# Fitting an antibody Fv to tubulin-specific chaperone A

The surface this antibody covered on tubulin-specific chaperone A, from Sar, was mostly helical. It had aromatic side chains and small alanines in the middle, charged residues around the rim, and a loop along one side.

Target sequence: MGESFSRSCQACWDPEGTAAIVRKKKAQRAAINSYQEVLNRLEDAMNSTGDVQGTMNELRKAERDLQAKNEGKFWDDLQLHNDWGPLAQKAADLKAKMR

Starting Fv: VH: QVQLVQSGAEVKKPGSSVKVSCKASGGTLRKYLVGWVRQAPGQGLEWVGSVLPFYDFRNYARKFQGRVTITADKSSNIAYMELTSLRFEDTAVYYCAREHEEQPRRIFRPYTLALDVWGQGTTVTVSS VL: QSALTQPPSASGSPGQSVTISCTGTYNDVEDDNYVSWYQQHAGKVPKLMIFEDSKRPSGVPDRFSGSKSGNTASLTVSGLQAEDEADYYCSSGFFFTDEPVFGGGTKLTVL

Predicted structure:
């Protein structure tokens, strides 16, 4: 829990609300980064003798994490949206190759 | 309320292509998954593919990979499905549909084919 | 490779309850996958009746209910009425980067 400021300027500034937004965005970024790491390992496994099914299981776990921990709107953060779209497309393309 | 209006029926020869449009009014397609579903005469519902315009994301059913292109014009609120190298078995009604509207509480909402706004369908007949 | 199996038909008398099953392979209907149900009257467009296993869109009567246990989802129509006669389709999916699947459909007859 962050420090609570004096009420003398609460209408002008809400540092607890701002801190919560920052923590949420950091969590969303971390989840996307984790997804990217797993997706890269899946692609590597598919191009070698690696463990494709095990890495697919990891990808499903990462997808659960994205759904469970990711509240809020991507469109409120342009960089987050720009990074996510290509990753989602790569995931769909890799999944289509395995089908 | 959001309404989806599709382009009119098409009669096509085998080997040709068809492009079906899906225009939204009373709401936007930009932030929602738009799915394409077809139904051959007397048959069930079959997934063709989707577009999520906000991310420029497209996902096609394996059966149609290489023959289908699904796109969206974010500014005009229109989605398109183009199917090439048409065969007799592509004769079907083609529907566009938009995913169910929810309060935006999660960026990665569960994807369950929860399609609640449907276009009227476009009959594509492939005959020689 | 995964398919959703529905009975091809189901029937009931007015006022009764009818349950339509939707069974997938190991990974199609389990706890991670969400199931939707669609109603389609002859010559009409499909209508979403249930999403996320058991949720009803606004305007769908509460006599339509969905449930999921193990690898089987169920749509139950209680207080069966003549207008419930239609085809019913389940669908299953988890993440929007997957390819979702439809069941083969069930023709519900009201006797």
């Amino acid at each position: 829990m962050g420090e609570s400021f004096s009420r003398s300027c609460q209408a002008c500034w809400d540092p607890e609300g701002t801190a919560a937004i920052v923590r949420k965005k950091k969590a969303q970024r971390a989840a996307i980064n984790s997804y990217q790491e797993v997706l890269n390992r899946l692609e590597d496994a598919m191009n070698s003798t690696g463990d494709v099914q095990g890495t697919m299981n990891e990808l499903r776990k990462a997808e659960r994490d994205l759904q469970a921990k990711n509240e809020g709107k991507f469109w409120d953060d342009l960089q987050l949206h720009n990074d996510w779209g290509p990753l989602a497309q790569k995931a769909a393309d890799l999944k289509a190759k395995m089908r | 309320q959001v309404q989806l209006v599709q382009s009119g029926a098409e009669v096509k020869k085998p080997g040709s292509s068809v492009k079906v449009s899906c225009k939204a009014s009373g709401g936007t397609l930009r932030k929602y998954l738009v799915g394409w579903v077809r139904q051959a005469p007397g048959q069930g519902l079959e997934w063709v593919g989707s577009v999520l315009p906000f991310y420029d994301f497209r996902n096609y059913a394996r059966k149609f990979q290489g023959r289908v292109t699904i796109t969206a014009d974010k500014s005009s609120n229109i989605a398109y499905m183009e199917l090439t190298s048409l065969r007799f078995e592509d004769t079907a009604v083609y529907y566009c549909a938009r995913e169910h509207e929810e309060q935006p509480r999660r960026i990665f909402r569960p994807y369950t084919l929860a399609l609640d706004v449907w276009g009227q369908g476009t009959t594509v007949t492939v005959s020689s | 490779q995964s398919a959703l199996t529905q009975p091809p038909s189901a029937s009931g008398s007015p006022g009764q309850s009818v349950t339509i099953s939707c069974t997938g392979t190991y990974n199609d209907v389990e706890d991670d996958n969400y199931v939707s149900w669609y109603q389609q009257h002859a010559g009409k467009v499909p209508k979403l009746m249930i999403f996320e296993d058991s949720k009803r869109p606004s305007g769908v009567p509460d006599r339509f209910s969905g449930s999921k246990s193990g690898n089987t989802a169920s749509l139950t129509v209680s207080g069966l009425q003549a207008e419930d006669e239609a085809d019913y389709y389940c669908s299953s999916g988890f993440f929007f980067t997957d390819e979702p699947v439809f069941g083969g459909g069930t023709k519900l007859t009201v006797l």

Binder residues are labelled VH or VL and numbered sequentially along each chain; all others belong to the target. At the start, VH CDR-H2 lay across H81, W84 and A88, while VL CDR-L3 reached from R60 and E63 to K95 and R99. Every structure and outcome here was computed, and none was measured. Each variant was built on and compared with the baseline, the best design up to that point.

1. VL F96L replaced a CDR-L3 ring that rested against W84 and A88. I'd call it a predicted loser for binding the target. The model could not place this variant reliably. Leucine may have filled the space less well in this setting, although that could depend on its neighbours.

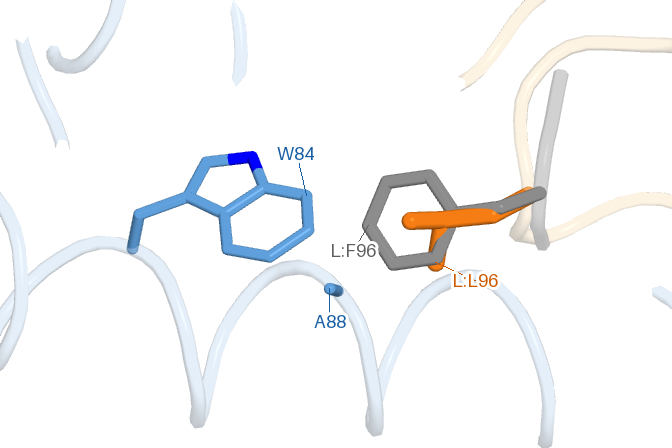
VL F96L beside W84 and A88, with the old side chain gray, the new one orange and target residues blue. In every panel, a dashed line is a polar contact in that particular model; the text goes by what most predictions agree on, which may be fewer bonds.

2. VH F57L/P110L came with VL F96Y. VH F57 had covered A88, Q89 and A92, VH P110 had grazed Q67, and VL F96 had met W84 and A88. Relative to the baseline, the set was predicted to disfavor complex formation. No dependable pose emerged. Losing a flat ring over small alanines was one possible cause, but the substitutions could not be separated.

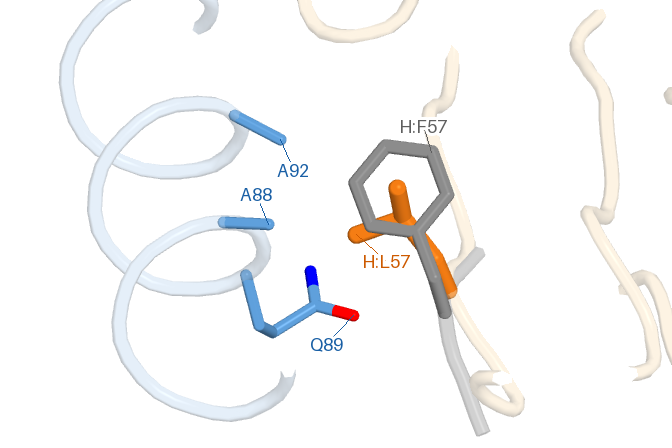
VH F57L with A88, Q89 and A92.

3. VH F54D/R109Y was paired with VL D32M. VH F54 had leaned on W75 and H81, VH R109 had brushed Q67, and VL D32 had formed a salt bridge with R64. In this binder, the combination left predicted binding about the same, so the baseline stayed. The pose shifted, and neither VH D54 nor VL M32 kept a steady contact. VH Y109 lay along N70, G72 and K73, hydrogen bonding to the backbone of the latter pair, so gains on the loop may have offset the losses.

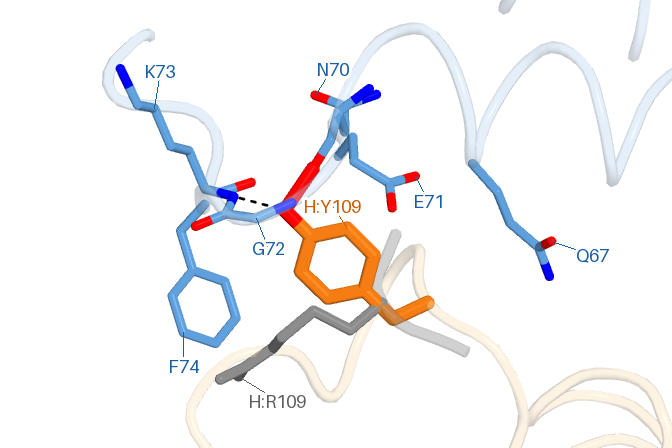
VH R109Y with Q67 and the loop from N70 to F74.

4. VH Y55L/R105G came with VL E99F. VH Y55 had sat among F74, H81, W84 and G85, VH R105 had skimmed G72, and VL E99 had paired with R99. Grafting these onto the baseline improved its predicted grip, and all three were carried forward. VH L55 kept W84 and G85, VH G105 made no lasting contact, and VL F99 traded the salt bridge for packing against A96. Compact leucine may have suited the spot beside W84, though no substitution could claim the credit alone.

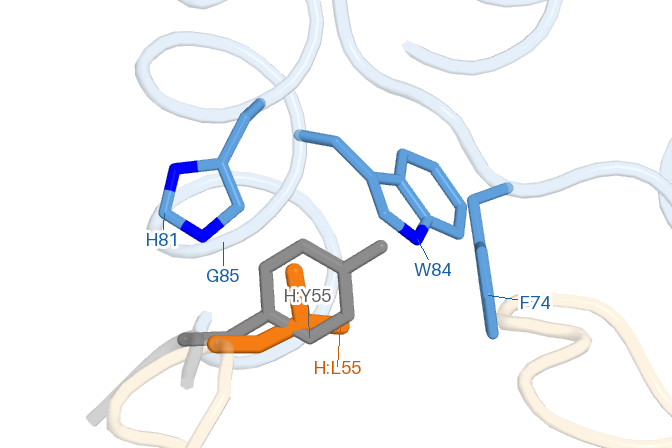
VH Y55L with F74, H81, W84 and G85.

5. VH F54H/F57T was combined with VL D98T. VH F54 had held H81 through packing and a backbone hydrogen bond, and VH F57 had covered A88, Q89 and A92. VL D98 had formed salt bridges with R60 and K95, despite sitting near the like-charged E63. Our calculations indicated that the set strongly disfavored complex formation. Its position on the target became uncertain, plausibly because hydrophobic cover and charge pairing were removed together.

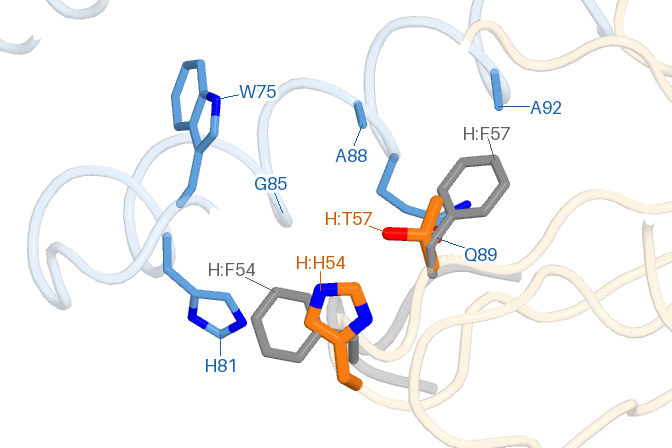
VH F54H/F57T overlaid on the baseline pose, with W75, H81, A88, Q89 and A92.

6. VH L55F/F108G came with VL F94S. VH L55 had touched W84 and G85, and VH F108 had by now moved against W75. VL F94 had spanned R60, E63, R64 and Q67, with a backbone hydrogen bond to Q67. I'd call this a heavy loser for predicted binding. No trustworthy pose was found. Serine could hardly cover those long side chains as phenylalanine had, though either VH substitution might also have contributed.

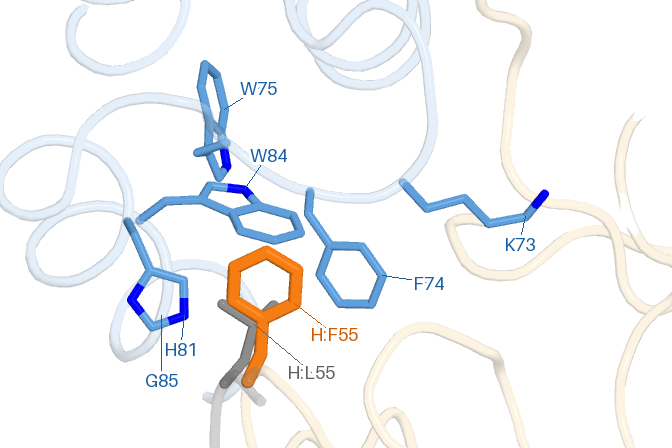
VH L55F with F74, H81, W84 and G85.

7. VL F95Q changed a ring nestled among E63, Q67 and W84. Relative to the baseline, it seemed to disfavor complex formation sharply in the model, which no longer settled on a pose. As a lone substitution, it pointed directly at this position. A flexible, polar amide was probably a poor stand-in for a flat hydrophobic face beside tryptophan.

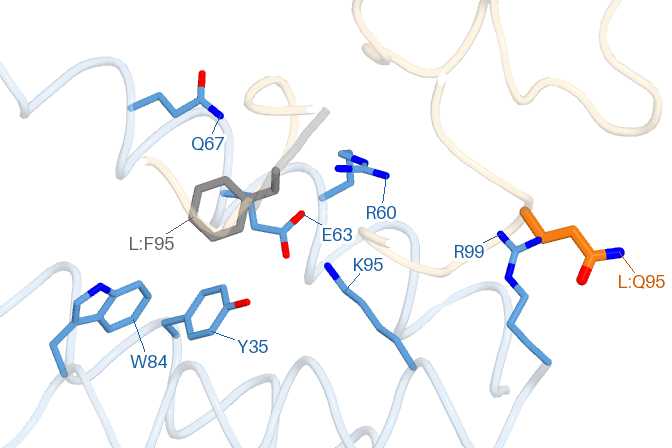
VL F95Q overlaid on the baseline pose, with E63, Q67 and W84.

8. VH F108D put an acid in place of the CDR-H3 ring that touched W75. In this binder, it boosted predicted binding and joined the baseline. The aspartate only grazed N70, while VH Y111 took up contact with W75. Removing the ring may have let CDR-H3 settle differently, since the new side chain's own contact explained little.

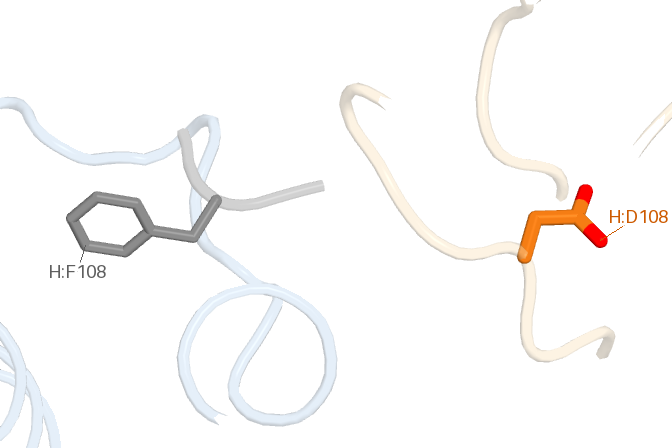
VH F108D, with the earlier binder overlaid on the variant's pose and no target residue near enough to draw.

9. VH E102D/Y111V came with VL F96L. VH E102 had no steady target contact, VH Y111 had rested on W75, and VL F96 had met W84 and A88. Grafting them onto the baseline tightened its predicted grip, and all three were kept. VH D102 still had no lasting contact, and VL L96 lightly touched G72, K73, W84 and A88. VH V111 and VH L52 now pressed against K73, while VH K31 gave up a salt bridge with D76 to reach F74 and the K73 backbone. Smaller side chains may have made room for the target loop. VL F96L had fared worse alone in variant 1, so its effect apparently depended on context.

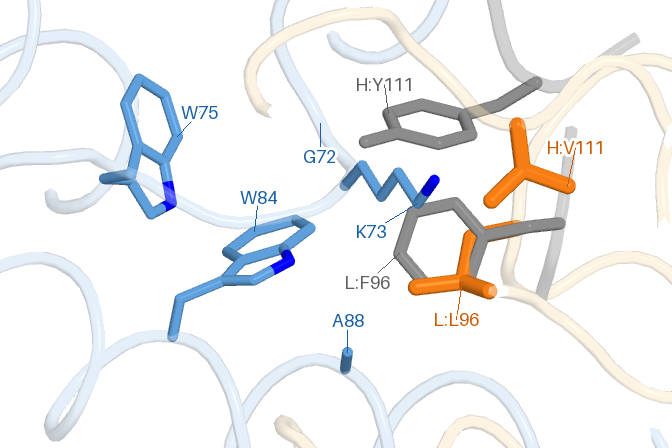
VH Y111V and VL F96L with G72, K73, W75, W84 and A88.

10. VH R58P was joined by VL D32E/F95Y. The VH R58 backbone had hydrogen bonded to Q89, VL D32 had paired with R64, and VL F95 was now surrounded by Y35, E63, L66, Q67, G72 and W84. Our calculations indicated that the set strongly disfavored complex formation, leaving no reliable pose. Proline could have distorted CDR-H2, or the tyrosine hydroxyl could have crowded a snug pocket.

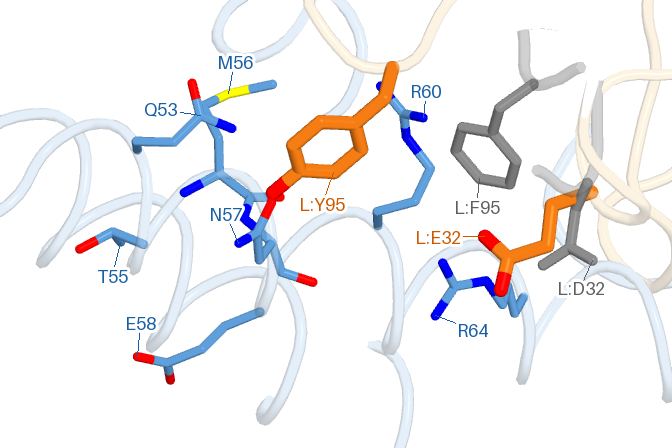
VL D32E/F95Y overlaid on the baseline pose, with target residues including E58, R60 and R64.

11. VH L52F/F54M came with VL F95L. VH L52 had touched K73, VH F54 had met F74 and H81, and VL F95 had occupied its pocket by W84. I'd call the combination a clear loser, with much weaker predicted binding. VH F52 kept K73, and VH M54 kept H81 but exchanged F74 for W75. VL L95 lay against R60, E63, R64 and Q67, away from Y35, L66 and W84. That retreat suggested the pocket needed more than hydrophobicity, though the VH substitutions might have shared the blame.

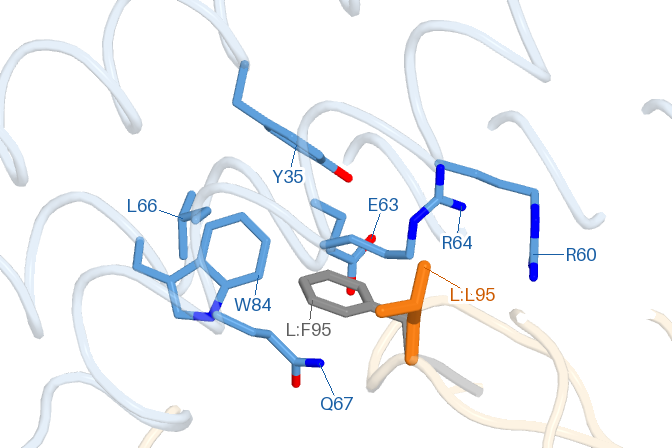
VL F95L with Y35, R60, E63, R64, L66, Q67 and W84.

12. VH N59Q/P110A was paired with VL F94R. VH N59 had brushed A92, VH P110 had sat against Q67 and N70, and VL F94 had covered E63, R64 and Q67. Relative to the baseline, the set was predicted to disfavor complex formation severely. The binder could not be placed with confidence. Arginine may have been repelled by R64, and alanine may have loosened CDR-H3.

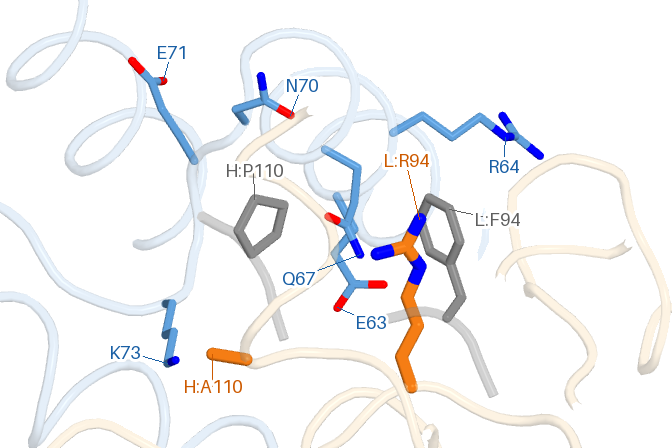
VL F94R and VH P110A overlaid on the baseline pose, with E63, R64, Q67 and N70.

13. VL T97L replaced a threonine that hydrogen bonded to E63 and K95 and fitted against A88, A91 and A92. In this binder, it greatly reduced predicted binding, and no convincing pose remained. Leucine is larger and has no hydroxyl, so it probably both crowded the helix and left charged partners unsatisfied.

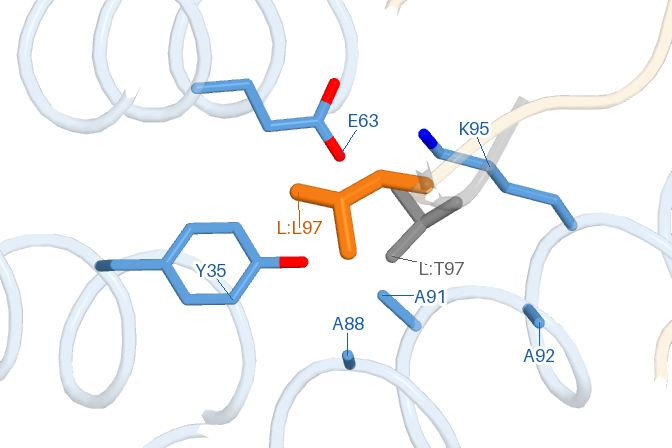
VL T97L with E63, A88, A91, A92 and K95.

14. VH L52P changed the CDR-H2 leucine lying against K73. Grafting it onto the baseline badly loosened its predicted grip. Proline made no steady contact, VH K31 lost F74, and VH F54 slid from F74 and H81 toward W75. The spread of losses suggested that this position helped seat its neighbours on the target.

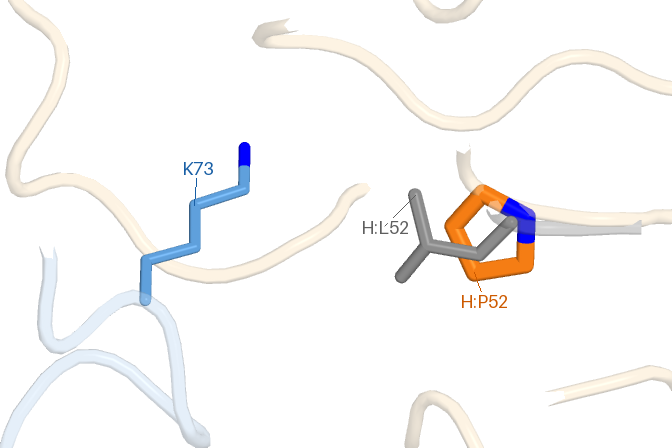
VH L52P with K73.

15. VH F57P removed the ring over A88, Q89 and A92. Our calculations indicated that it strongly disfavored complex formation, and the pose became unreliable. Every replacement at this position had come in a losing variant, consistent with a need for broad cover, although proline may also have bent the backbone.

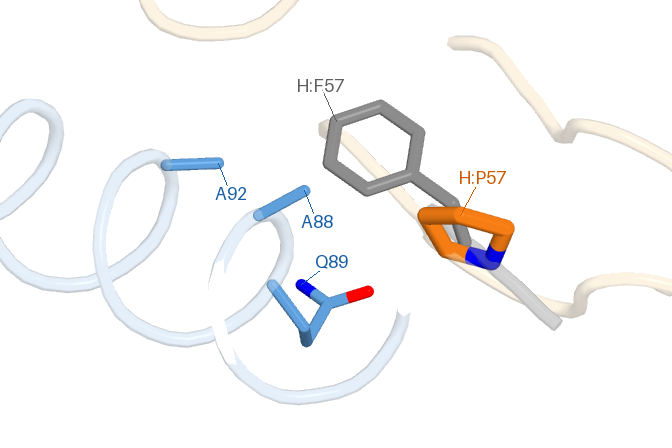
VH F57P overlaid on the baseline pose, with A88, Q89 and A92.

16. VH L55F, this time alone, replaced the leucine against W84 and G85. I'd call it a predicted loser for binding the target. The phenylalanine reached F74 and H81 and kept G85, but lost W84. Touching more of the target did not help, perhaps because leucine fitted better against the tryptophan.

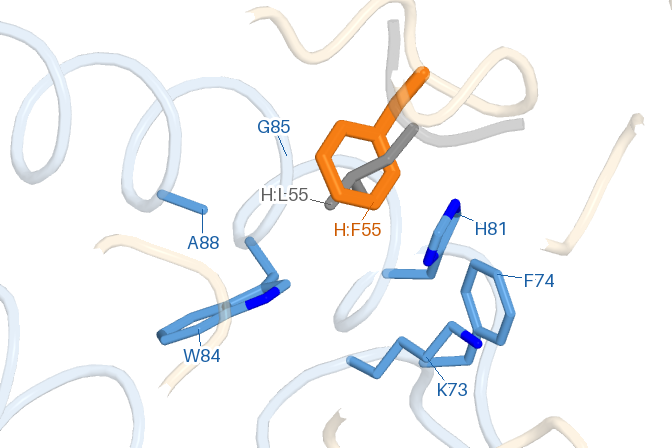
VH L55F with F74, H81, W84 and G85.

The best design overall was variant 9, carrying VH Y55L/E102D/R105G/F108D/Y111V and VL F96L/E99F. Its predicted binding was far better than that of the starting Fv, and its interface was modelled with confidence.

Final Fv: VH: QVQLVQSGAEVKKPGSSVKVSCKASGGTLRKYLVGWVRQAPGQGLEWVGSVLPFLDFRNYARKFQGRVTITADKSSNIAYMELTSLRFEDTAVYYCAREHEDQPGRIDRPVTLALDVWGQGTTVTVSS VL: QSALTQPPSASGSPGQSVTISCTGTYNDVEDDNYVSWYQQHAGKVPKLMIFEDSKRPSGVPDRFSGSKSGNTASLTVSGLQAEDEADYYCSSGFFLTDFPVFGGGTKLTVL

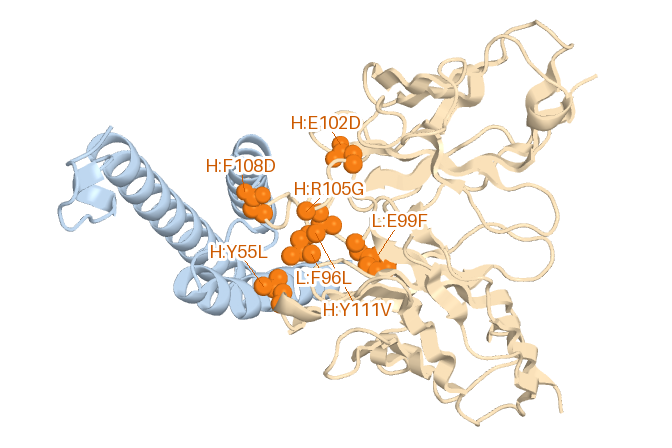
The final complex, with the target pale blue, the binder pale orange and side chains that differ from the start as orange spheres.

For this target, the predictions favor phenylalanine at VL 95 in the pocket beside W84, and at VH 57 over A88, Q89 and A92. They favor a small, hydrogen-bonding threonine at VL 97 between E63 and K95, and leucine at VH 55 against W84 and VH 52 against K73. The best design also kept VL F94 across E63, R64 and Q67, VH F54 on F74 and H81, and acids at VL 32 and VL 98 opposite R64 and K95, though these were never tested singly.

Near the target loop, the predictions favor aspartate over phenylalanine at VH 108 and, less certainly, smaller side chains at VH 111 and VL 96 together. They argue against proline at VH 52 or VH 57, glutamine at VL 95, a bulky hydrophobe at VL 97, and a ring at VH 55.